# Design review: an antibody Fv against an RloB domain-containing protein

The target is an RloB domain-containing protein from the Bacteroidota/Chlorobiota group.

Target sequence: MKPIFFVFCEGKTEEAYSNFLKQKYGIPIKIKTKIIGQEISGKIIANHKREIQKGNYSKDDKVFLMYDIDSAEILSRLQNIPEAIILASNPCVELWFLLHYRDQNAHITSSQCTRELKGVNPQYEKGALNRTLEAALNSGQTDAAERAKNKAEYSNPSSTVYKLIDELEKVKK

Starting Fv, numbered sequentially along each chain: VH: QVQLVQSGAEVRKPGASVKVSCKASGDTFRTKGYSWVRQAPGQGLEWMGGIVPVVGIANYAQAFQGRVTITANESTSTAYMELSSLRSEDTAIYYCARGEKVPTLLIYWGAGTLVTVSS VL: DIQMTQSPSTLSASIGDRVTITCRASEGIESFLAWYQQKPGKAPKLLIYKASTLQSGAPSRFSGSGSGTDFTLTISSLQPDDFATYYCQQGLDLPATFGGGTKLEIK

A model of the two together, with the target as the first chain:
Amino acid sequence: MKPIFFVFCEGKTEEAYSNFLKQKYGIPIKIKTKIIGQEISGKIIANHKREIQKGNYSKDDKVFLMYDIDSAEILSRLQNIPEAIILASNPCVELWFLLHYRDQNAHITSSQCTRELKGVNPQYEKGALNRTLEAALNSGQTDAAERAKNKAEYSNPSSTVYKLIDELEKVKK
Amino acid sequence: QVQLVQSGAEVRKPGASVKVSCKASGDTFRTKGYSWVRQAPGQGLEWMGGIVPVVGIANYAQAFQGRVTITANESTSTAYMELSSLRSEDTAIYYCARGEKVPTLLIYWGAGTLVTVSS
Amino acid sequence: DIQMTQSPSTLSASIGDRVTITCRASEGIESFLAWYQQKPGKAPKLLIYKASTLQSGAPSRFSGSGSGTDFTLTISSLQPDDFATYYCQQGLDLPATFGGGTKLEIK
Repeated sequence: MKPIFFVFCEGKTEEAYSNFLKQKYGIPIKIKTKIIGQEISGKIIANHKREIQKGNYSKDDKVFLMYDIDSAEILSRLQNIPEAIILASNPCVELWFLLHYRDQNAHITSSQCTRELKGVNPQYEKGALNRTLEAALNSGQTDAAERAKNKAEYSNPSSTVYKLIDELEKVKK
Repeated sequence: QVQLVQSGAEVRKPGASVKVSCKASGDTFRTKGYSWVRQAPGQGLEWMGGIVPVVGIANYAQAFQGRVTITANESTSTAYMELSSLRSEDTAIYYCARGEKVPTLLIYWGAGTLVTVSS
Repeated sequence: DIQMTQSPSTLSASIGDRVTITCRASEGIESFLAWYQQKPGKAPKLLIYKASTLQSGAPSRFSGSGSGTDFTLTISSLQPDDFATYYCQQGLDLPATFGGGTKLEIK
């Protein structure tokens, strides 16, 4: 039986991406959105897992925290949550999408990330994955992970979202 | 092999401050969780706060908010705890402890630093 | 804060006894509970984490059980080296909180 991946996130963009991965890998991903980075905690996670599973836990189940880290306080909160895999993008998740198209090593703002992403995908809108973006997320996944792994963790720019891919690859066989 | 070496015992008067150091060796410093736990004579363990050096911002227990400052210096692999406005009730052994990623699981412990507050 | 209530506060036992120490959390903490052993004049030492996983180097006579709010540390056959104070600690949420301790003494 495959483990359940619990993904906690704040917005619709992260939710859409998590659903894309769920379809791609065929693994049970349970997504909980609308929990802002300033409020996420071990207690919130425990309560939501309890509601969903009703005692049907597996020791192989995993918790992922997919958040933009635009301040050290958010990263600090994420770091204090036990046994959670941090999927942090600095400045934002659009950087992770941009890494599927090209590398980025210079400092970049959230608005610049969105602008650069719209430059290579003019139909991009927050909260949704259009068909051409999904194609790029498929074809560029290996390159994006390599680019992300070569960045200093949590610095601008960086993304650890590749860690979700790593865990999905371990269980898909 | 992981070691946490703490600074020596301190004596202070009420109202002063004390700063205790904890030098880490034998493993990566910047990504581990470092916590400070105190134990007054004959009493139990009390978590004061913790830091992950790469983050640079500490978290504090409510009882110590405003009086304790926890910092880390990556270049020297040293964590610090400074307690201000000392009272006689602050007489205790102050431990540093390290986890892996999660600062709330305390795998490695320093030997402790006795801080005595007396007039 | 999540409060940890440990019982008993003091326990007298003989070498060879089976000893049970309990810990209760004020809120559900899943299995994010650790047990520490502390001897006089020494720093605490991690014994068990994630409620039931024995730390490397800890004697196999120690075991932990429980989840949610109720947890137990068991020593299957008490040895002279086991006379110490034991603390539980929740690691689910900040601030990390300890139980009040259980002092295990020779009868």

All structures and all shifts in binding described here come from computation, not experiment.

## CDR-H3 and the light-chain loops

The first step, heavy-chain Lys101Tyr, ranks far worse than the starting design. This CDR-H3 lysine lies near target Lys163, so removing its charge might seem helpful, yet the model cannot place the variant reliably. The bulky ring may not fit, though the contacts do not settle the cause.

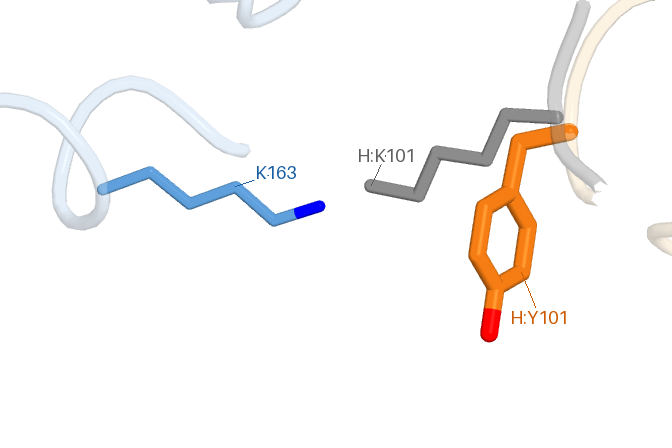
Heavy-chain Lys101Tyr, laid onto the earlier pose near target Lys163, with the old side chain gray, the new one orange and target residues blue. Dashes in these pictures mark polar contacts in a single prediction; a bond that most other predictions lack is treated as absent in the text.

Step 2 combines light-chain Glu30Val, Lys50Gln and Leu92Ile, and predicted binding is far weaker. Light-chain Glu30 and Lys50 form salt bridges with target Lys49 and Glu83, while light-chain Leu92 rests against target Gly42 and Ala46. Neutral replacements cannot keep those bridges, a plausible reason that no dependable pose emerges, but the changes are not separated.

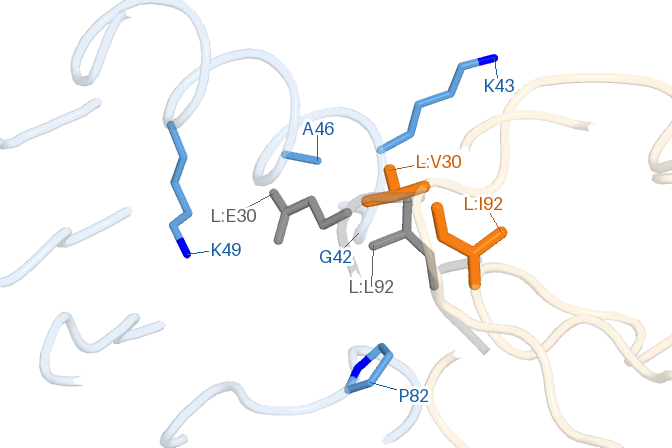
Light-chain Leu92Ile and Glu30Val with target Gly42, Lys43, Ala46, Lys49 and Pro82.

With light-chain Phe32Leu, Gly91Ala and Leu94Phe, step 3 ranks far worse. In the starting design the phenylalanine covers target Pro82 and Glu83, the glycine grazes target Pro82, and the leucine meets target Asn80. The variant's placement is uncertain, and any of these shifts in size could be responsible.

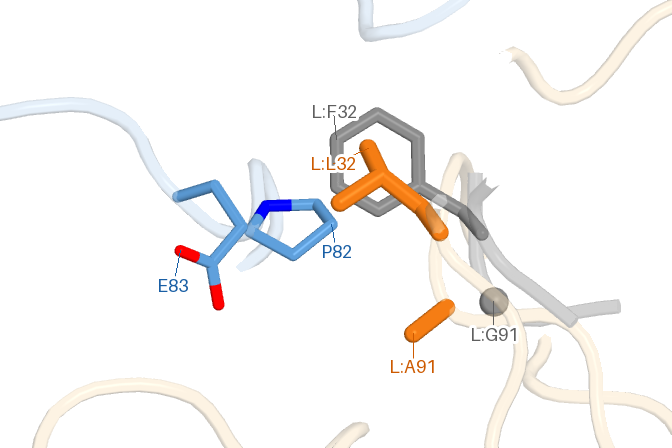
Light-chain Phe32Leu and Gly91Ala beside target Pro82 and Glu83.

Light-chain Glu30Arg, in step 4, makes the Fv far less likely to bind, by the model. The CDR-L1 glutamate touches target Ala46 and pairs with target Lys49. Arginine would turn that attraction into repulsion, which probably explains why the model finds no convincing complex.

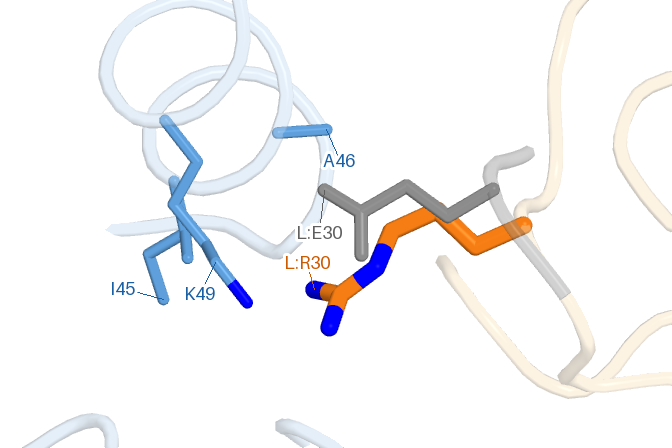
Light-chain Glu30Arg with target Ile45, Ala46 and Lys49.

Step 5, heavy-chain Pro103Asp, ranks worse. The CDR-H3 proline sits against target Asn80, and with aspartate the pose becomes doubtful. A charge may be costly to bury here, especially near acidic target Glu83.

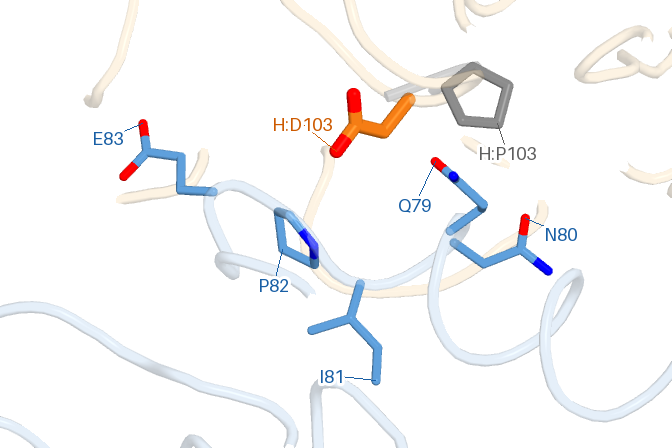
Heavy-chain Pro103Asp beside target Gln79 through Glu83.

Heavy-chain Val52Leu joins light-chain Phe32Pro and Asp93Trp in step 6, and predicted binding is much weaker. Beforehand, the valine only brushes target Gln79, the phenylalanine lies over target Pro82 and Glu83, and the aspartate meets target Lys43. No reliable pose remains. Proline could distort CDR-L1 and tryptophan could crowd the target helix, but neither is tested alone.

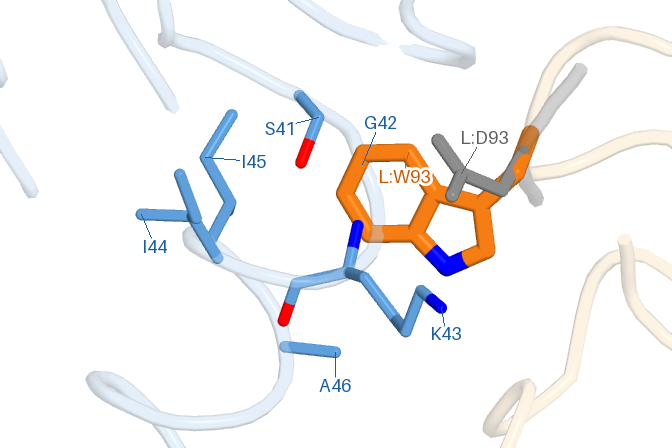
Light-chain Asp93Trp, laid onto the earlier pose, with target Ser41 through Ala46.

Step 7 makes only light-chain Leu92Ala and ranks far worse. The CDR-L3 leucine fills the space over target Gly42 and Ala46, small residues that leave room on the helix surface. Alanine probably leaves that space empty, and the model cannot settle on a binding mode.

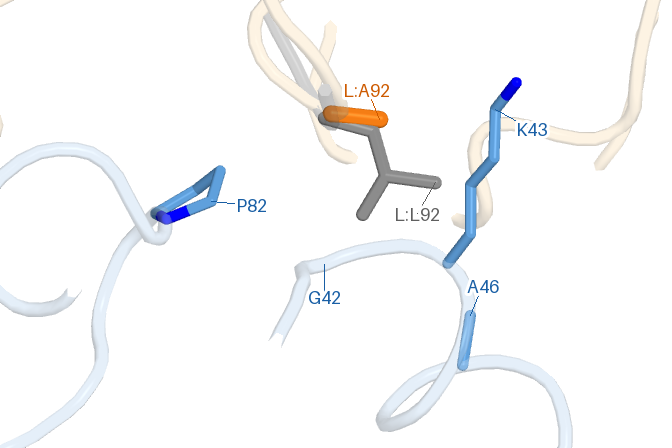
Light-chain Leu92Ala with target Gly42, Lys43, Ala46 and Pro82.

For light-chain Gly28Ala, step 8, predicted binding is essentially unchanged. Either residue only skims target Arg50, so the added methyl appears to have little to do. The starting design remains the current lead.

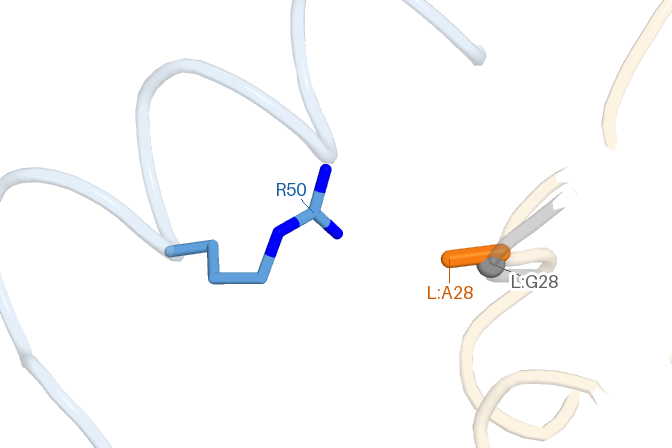
Light-chain Gly28Ala near target Arg50.

## The heavy chain at target Gln79 and Asn80

Step 9, heavy-chain Val52Gln, ranks far better and becomes the current lead. Where valine hardly reaches target Gln79, the longer CDR-H2 glutamine lies against it. Its reach and polar tip plausibly suit this amide-rich end of the helix. The improvement comes even though heavy-chain Val102 loses contact with target Pro82.

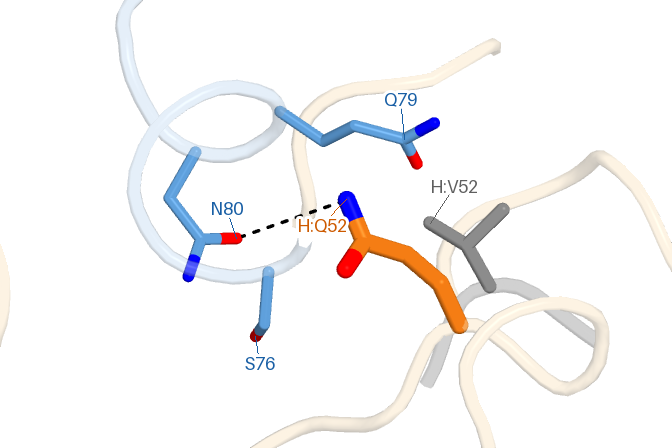
Heavy-chain Val52Gln with target Ser76, Gln79 and Asn80.

Heavy-chain Val102Thr and Pro103Val arrive with light-chain Ser52Asp in step 10, and predicted binding is stronger. The threonine keeps its predecessor's contact with target Asn80, and the new valine hydrogen-bonds to that residue through its backbone. Replacing proline frees a backbone NH, which may permit this bond. Heavy-chain Lys101 also gains a hydrogen bond to the backbone of target Ala84, while light-chain position 52 has no consistent target contact before or after. The credit cannot be divided, and all three changes enter the current lead.

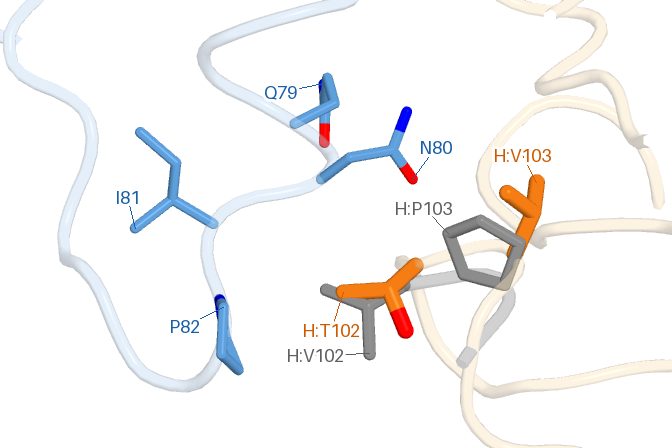
Heavy-chain Val102Thr and Pro103Val with target Gln79, Asn80, Ile81 and Pro82.

## Contacts at the target helices and Pro82

Light-chain Phe32Leu, on its own in step 11, ranks worse than the current lead. Leucine still touches target Pro82 but loses target Glu83. The broad, flat ring seems to cover this loop better than a smaller branched side chain.

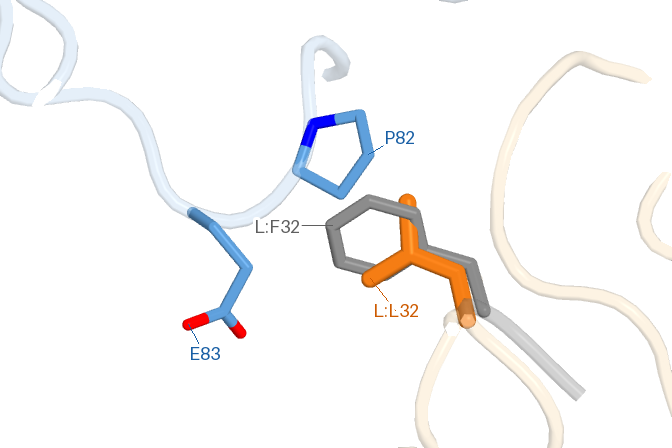
Light-chain Phe32Leu beside target Pro82 and Glu83.

Step 12 brings together heavy-chain Ile57Lys and Thr102His with light-chain Asp93Trp; by the model, binding is far less likely. In the current lead, the isoleucine lies across target Ala72, Glu73 and Ser76, and the threonine meets target Asn80. The aspartate touches target Lys43 and hydrogen-bonds to the backbone of target Gly42 and Lys43. The variant has no trustworthy pose. Tryptophan is unlikely to keep those bonds, although the other changes may matter as much.

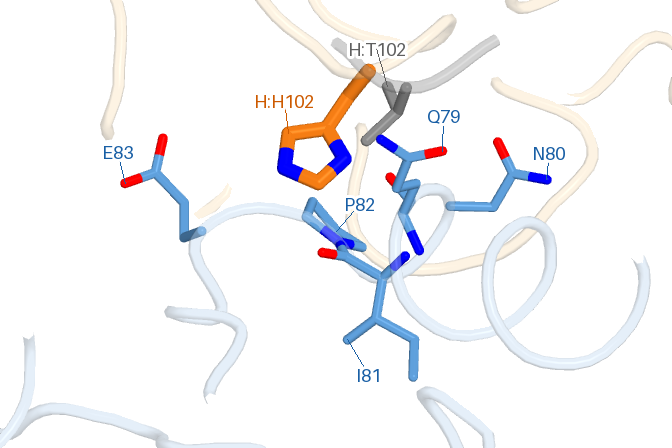
Heavy-chain Thr102His with target Gln79 through Glu83.

Heavy-chain Val55Ile and Ile57Lys, plus light-chain Leu92Tyr, make step 13, which ranks far worse. The original heavy-chain pair covers target Ala72, Glu73, Leu75 and Ser76, and the leucine contacts target Gly42, Lys43 and Ala46. The model cannot position the variant with any assurance. Larger side chains may overfill these surfaces, and any attraction between the lysine and target Glu73 is not enough to rescue the combination.

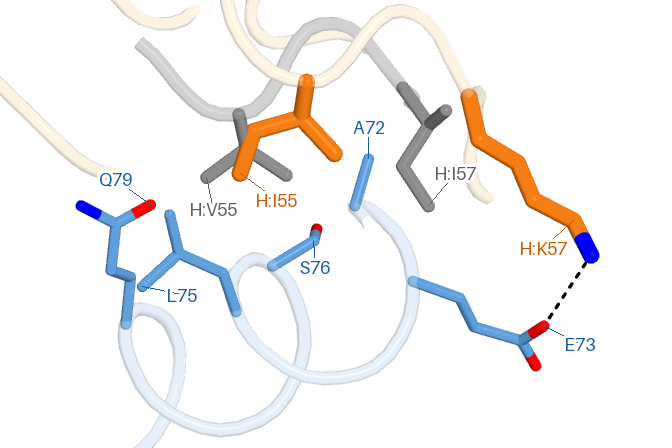
Heavy-chain Val55Ile and Ile57Lys with target Ala72, Glu73, Leu75, Ser76 and Gln79.

## CDR-L1, CDR-L2 and CDR-H3 at the target loops

Step 14, light-chain Ser31Trp, ranks better and is carried into the current lead. Serine makes no lasting target contact, whereas tryptophan reaches target Tyr57, Ser58 and Lys59. Light-chain Glu30 now touches and hydrogen-bonds to target Tyr57, and the backbone of light-chain Lys50 bonds to target Lys59. The large ring appears to bring another target loop into the interface.

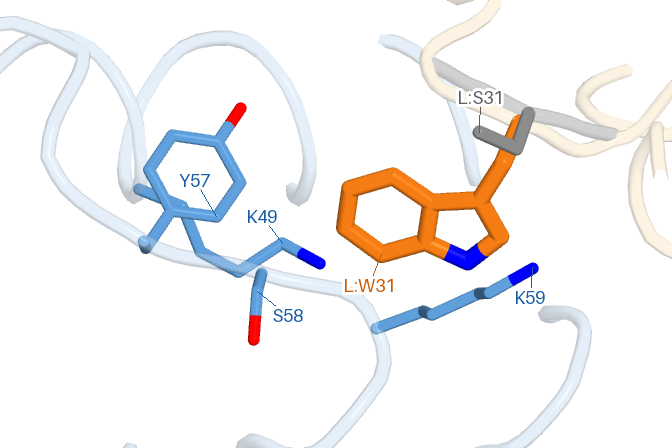
Light-chain Ser31Trp with target Lys49, Tyr57, Ser58 and Lys59.

With light-chain Glu30Tyr in step 15, predicted binding is weaker. Tyrosine keeps target Ala46, reaches target Arg50 and hydrogen-bonds to target Asn47, but gives up target Tyr57 and the salt bridge to target Lys49. Light-chain Trp31 gains a hydrogen bond to target Glu83 while losing target Ser58. The bridge from light-chain Lys50 to target Glu83 also goes, as does the bond from heavy-chain Lys101 to target Ala84. Alongside the arginine result, this suggests that the position needs its negative charge.

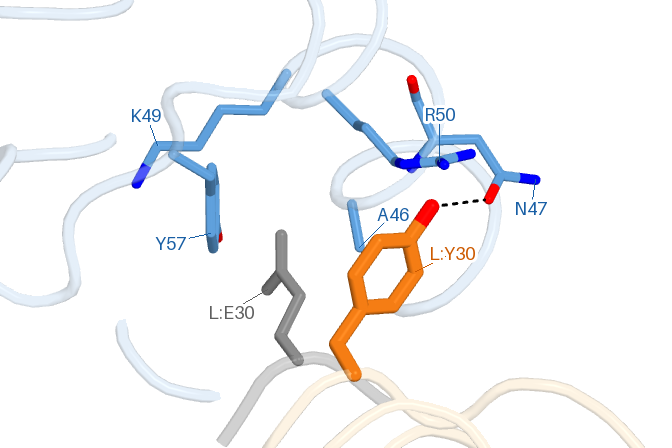
Light-chain Glu30Tyr with target Ala46, Asn47, Lys49, Arg50 and Tyr57.

Light-chain Lys50Arg, step 16, ranks about the same, and the current lead keeps its lysine. Arginine preserves the salt bridge with target Glu83 and the backbone bond to target Lys59. It adds contact with that lysine and a hydrogen bond to its backbone, and heavy-chain Val55 picks up target Gln79. Bringing positive charge close to target Lys59 may offset those gains.

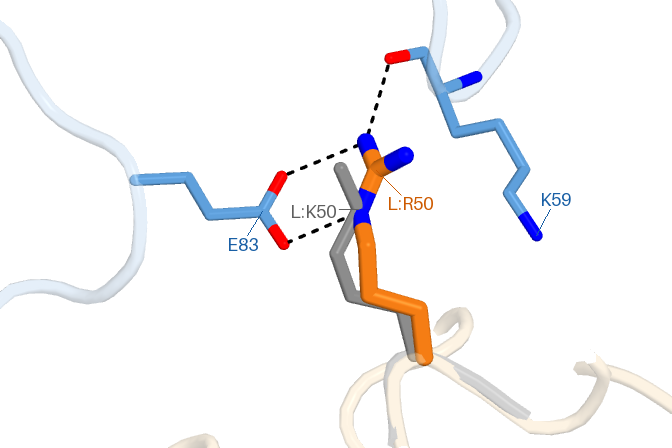
Light-chain Lys50Arg with target Lys59 and Glu83.

In step 17, heavy-chain Lys101Ile leaves predicted binding about level and is not adopted. Isoleucine retains the contact with target Gln79 but loses the hydrogen bond to the backbone of target Ala84, so neither that bond nor the charge seems essential. The earlier tyrosine result may reflect shape, though it comes from a different background.

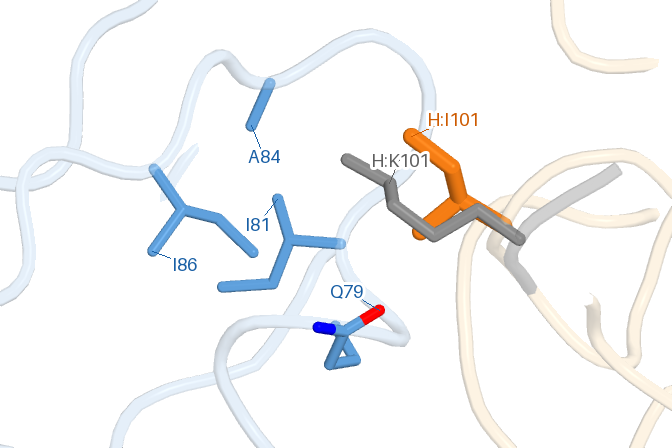
Heavy-chain Lys101Ile with target Gln79, Ile81, Ala84 and Ile86.

## The resulting design

The best design overall is the one from step 14, which ranks far better than the start and has a confidently predicted interface. It carries heavy-chain Val52Gln, Val102Thr and Pro103Val, with light-chain Ser31Trp and Ser52Asp. In its modelled complex, heavy-chain Gln52 hydrogen-bonds to target Asn80, and light-chain Asp52, initially without a partner, forms a salt bridge with target Lys59.

Final sequence: VH: QVQLVQSGAEVRKPGASVKVSCKASGDTFRTKGYSWVRQAPGQGLEWMGGIQPVVGIANYAQAFQGRVTITANESTSTAYMELSSLRSEDTAIYYCARGEKTVTLLIYWGAGTLVTVSS VL: DIQMTQSPSTLSASIGDRVTITCRASEGIEWFLAWYQQKPGKAPKLLIYKADTLQSGAPSRFSGSGSGTDFTLTISSLQPDDFATYYCQQGLDLPATFGGGTKLEIK

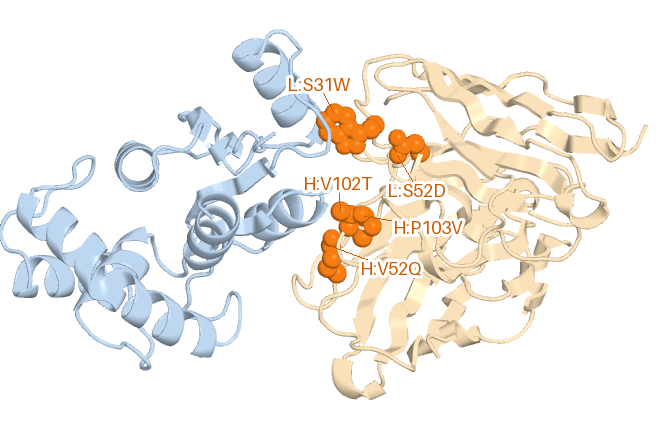
The whole final complex, with the target pale blue, the binder pale orange and side chains that differ from the start as orange spheres.

## What this target wants from a binder

At target Gln79 and Asn80, the predictions favor neutral polar partners, above all glutamine at heavy-chain 52. Threonine and valine at heavy-chain 102 and 103 are supported only as part of a combination. Further along that helix, heavy-chain Val55 and Ile57 provide nonpolar cover, and heavy-chain Asn59 bonds to target Ser76.

On the light chain, the predictions favor leucine at 92 over target Gly42 and Ala46, phenylalanine at 32 over target Pro82 and Glu83, and tryptophan at 31 against target Tyr57 through Lys59. They also favor matched charges: glutamate at light-chain 30 for target Lys49, and lysine or arginine at light-chain 50 for target Glu83. Light-chain Glu27 and Asp93 engage target Lys43 and seem worth keeping, though neither is changed alone.

The model disfavors losing the acid at light-chain 30, shrinking light-chain 32 or 92, and placing aspartate at heavy-chain 103 or tyrosine at heavy-chain 101. Lysine at heavy-chain 57 and tryptophan at light-chain 93 appear only in poorly ranked combinations, so they remain suspect rather than ruled out.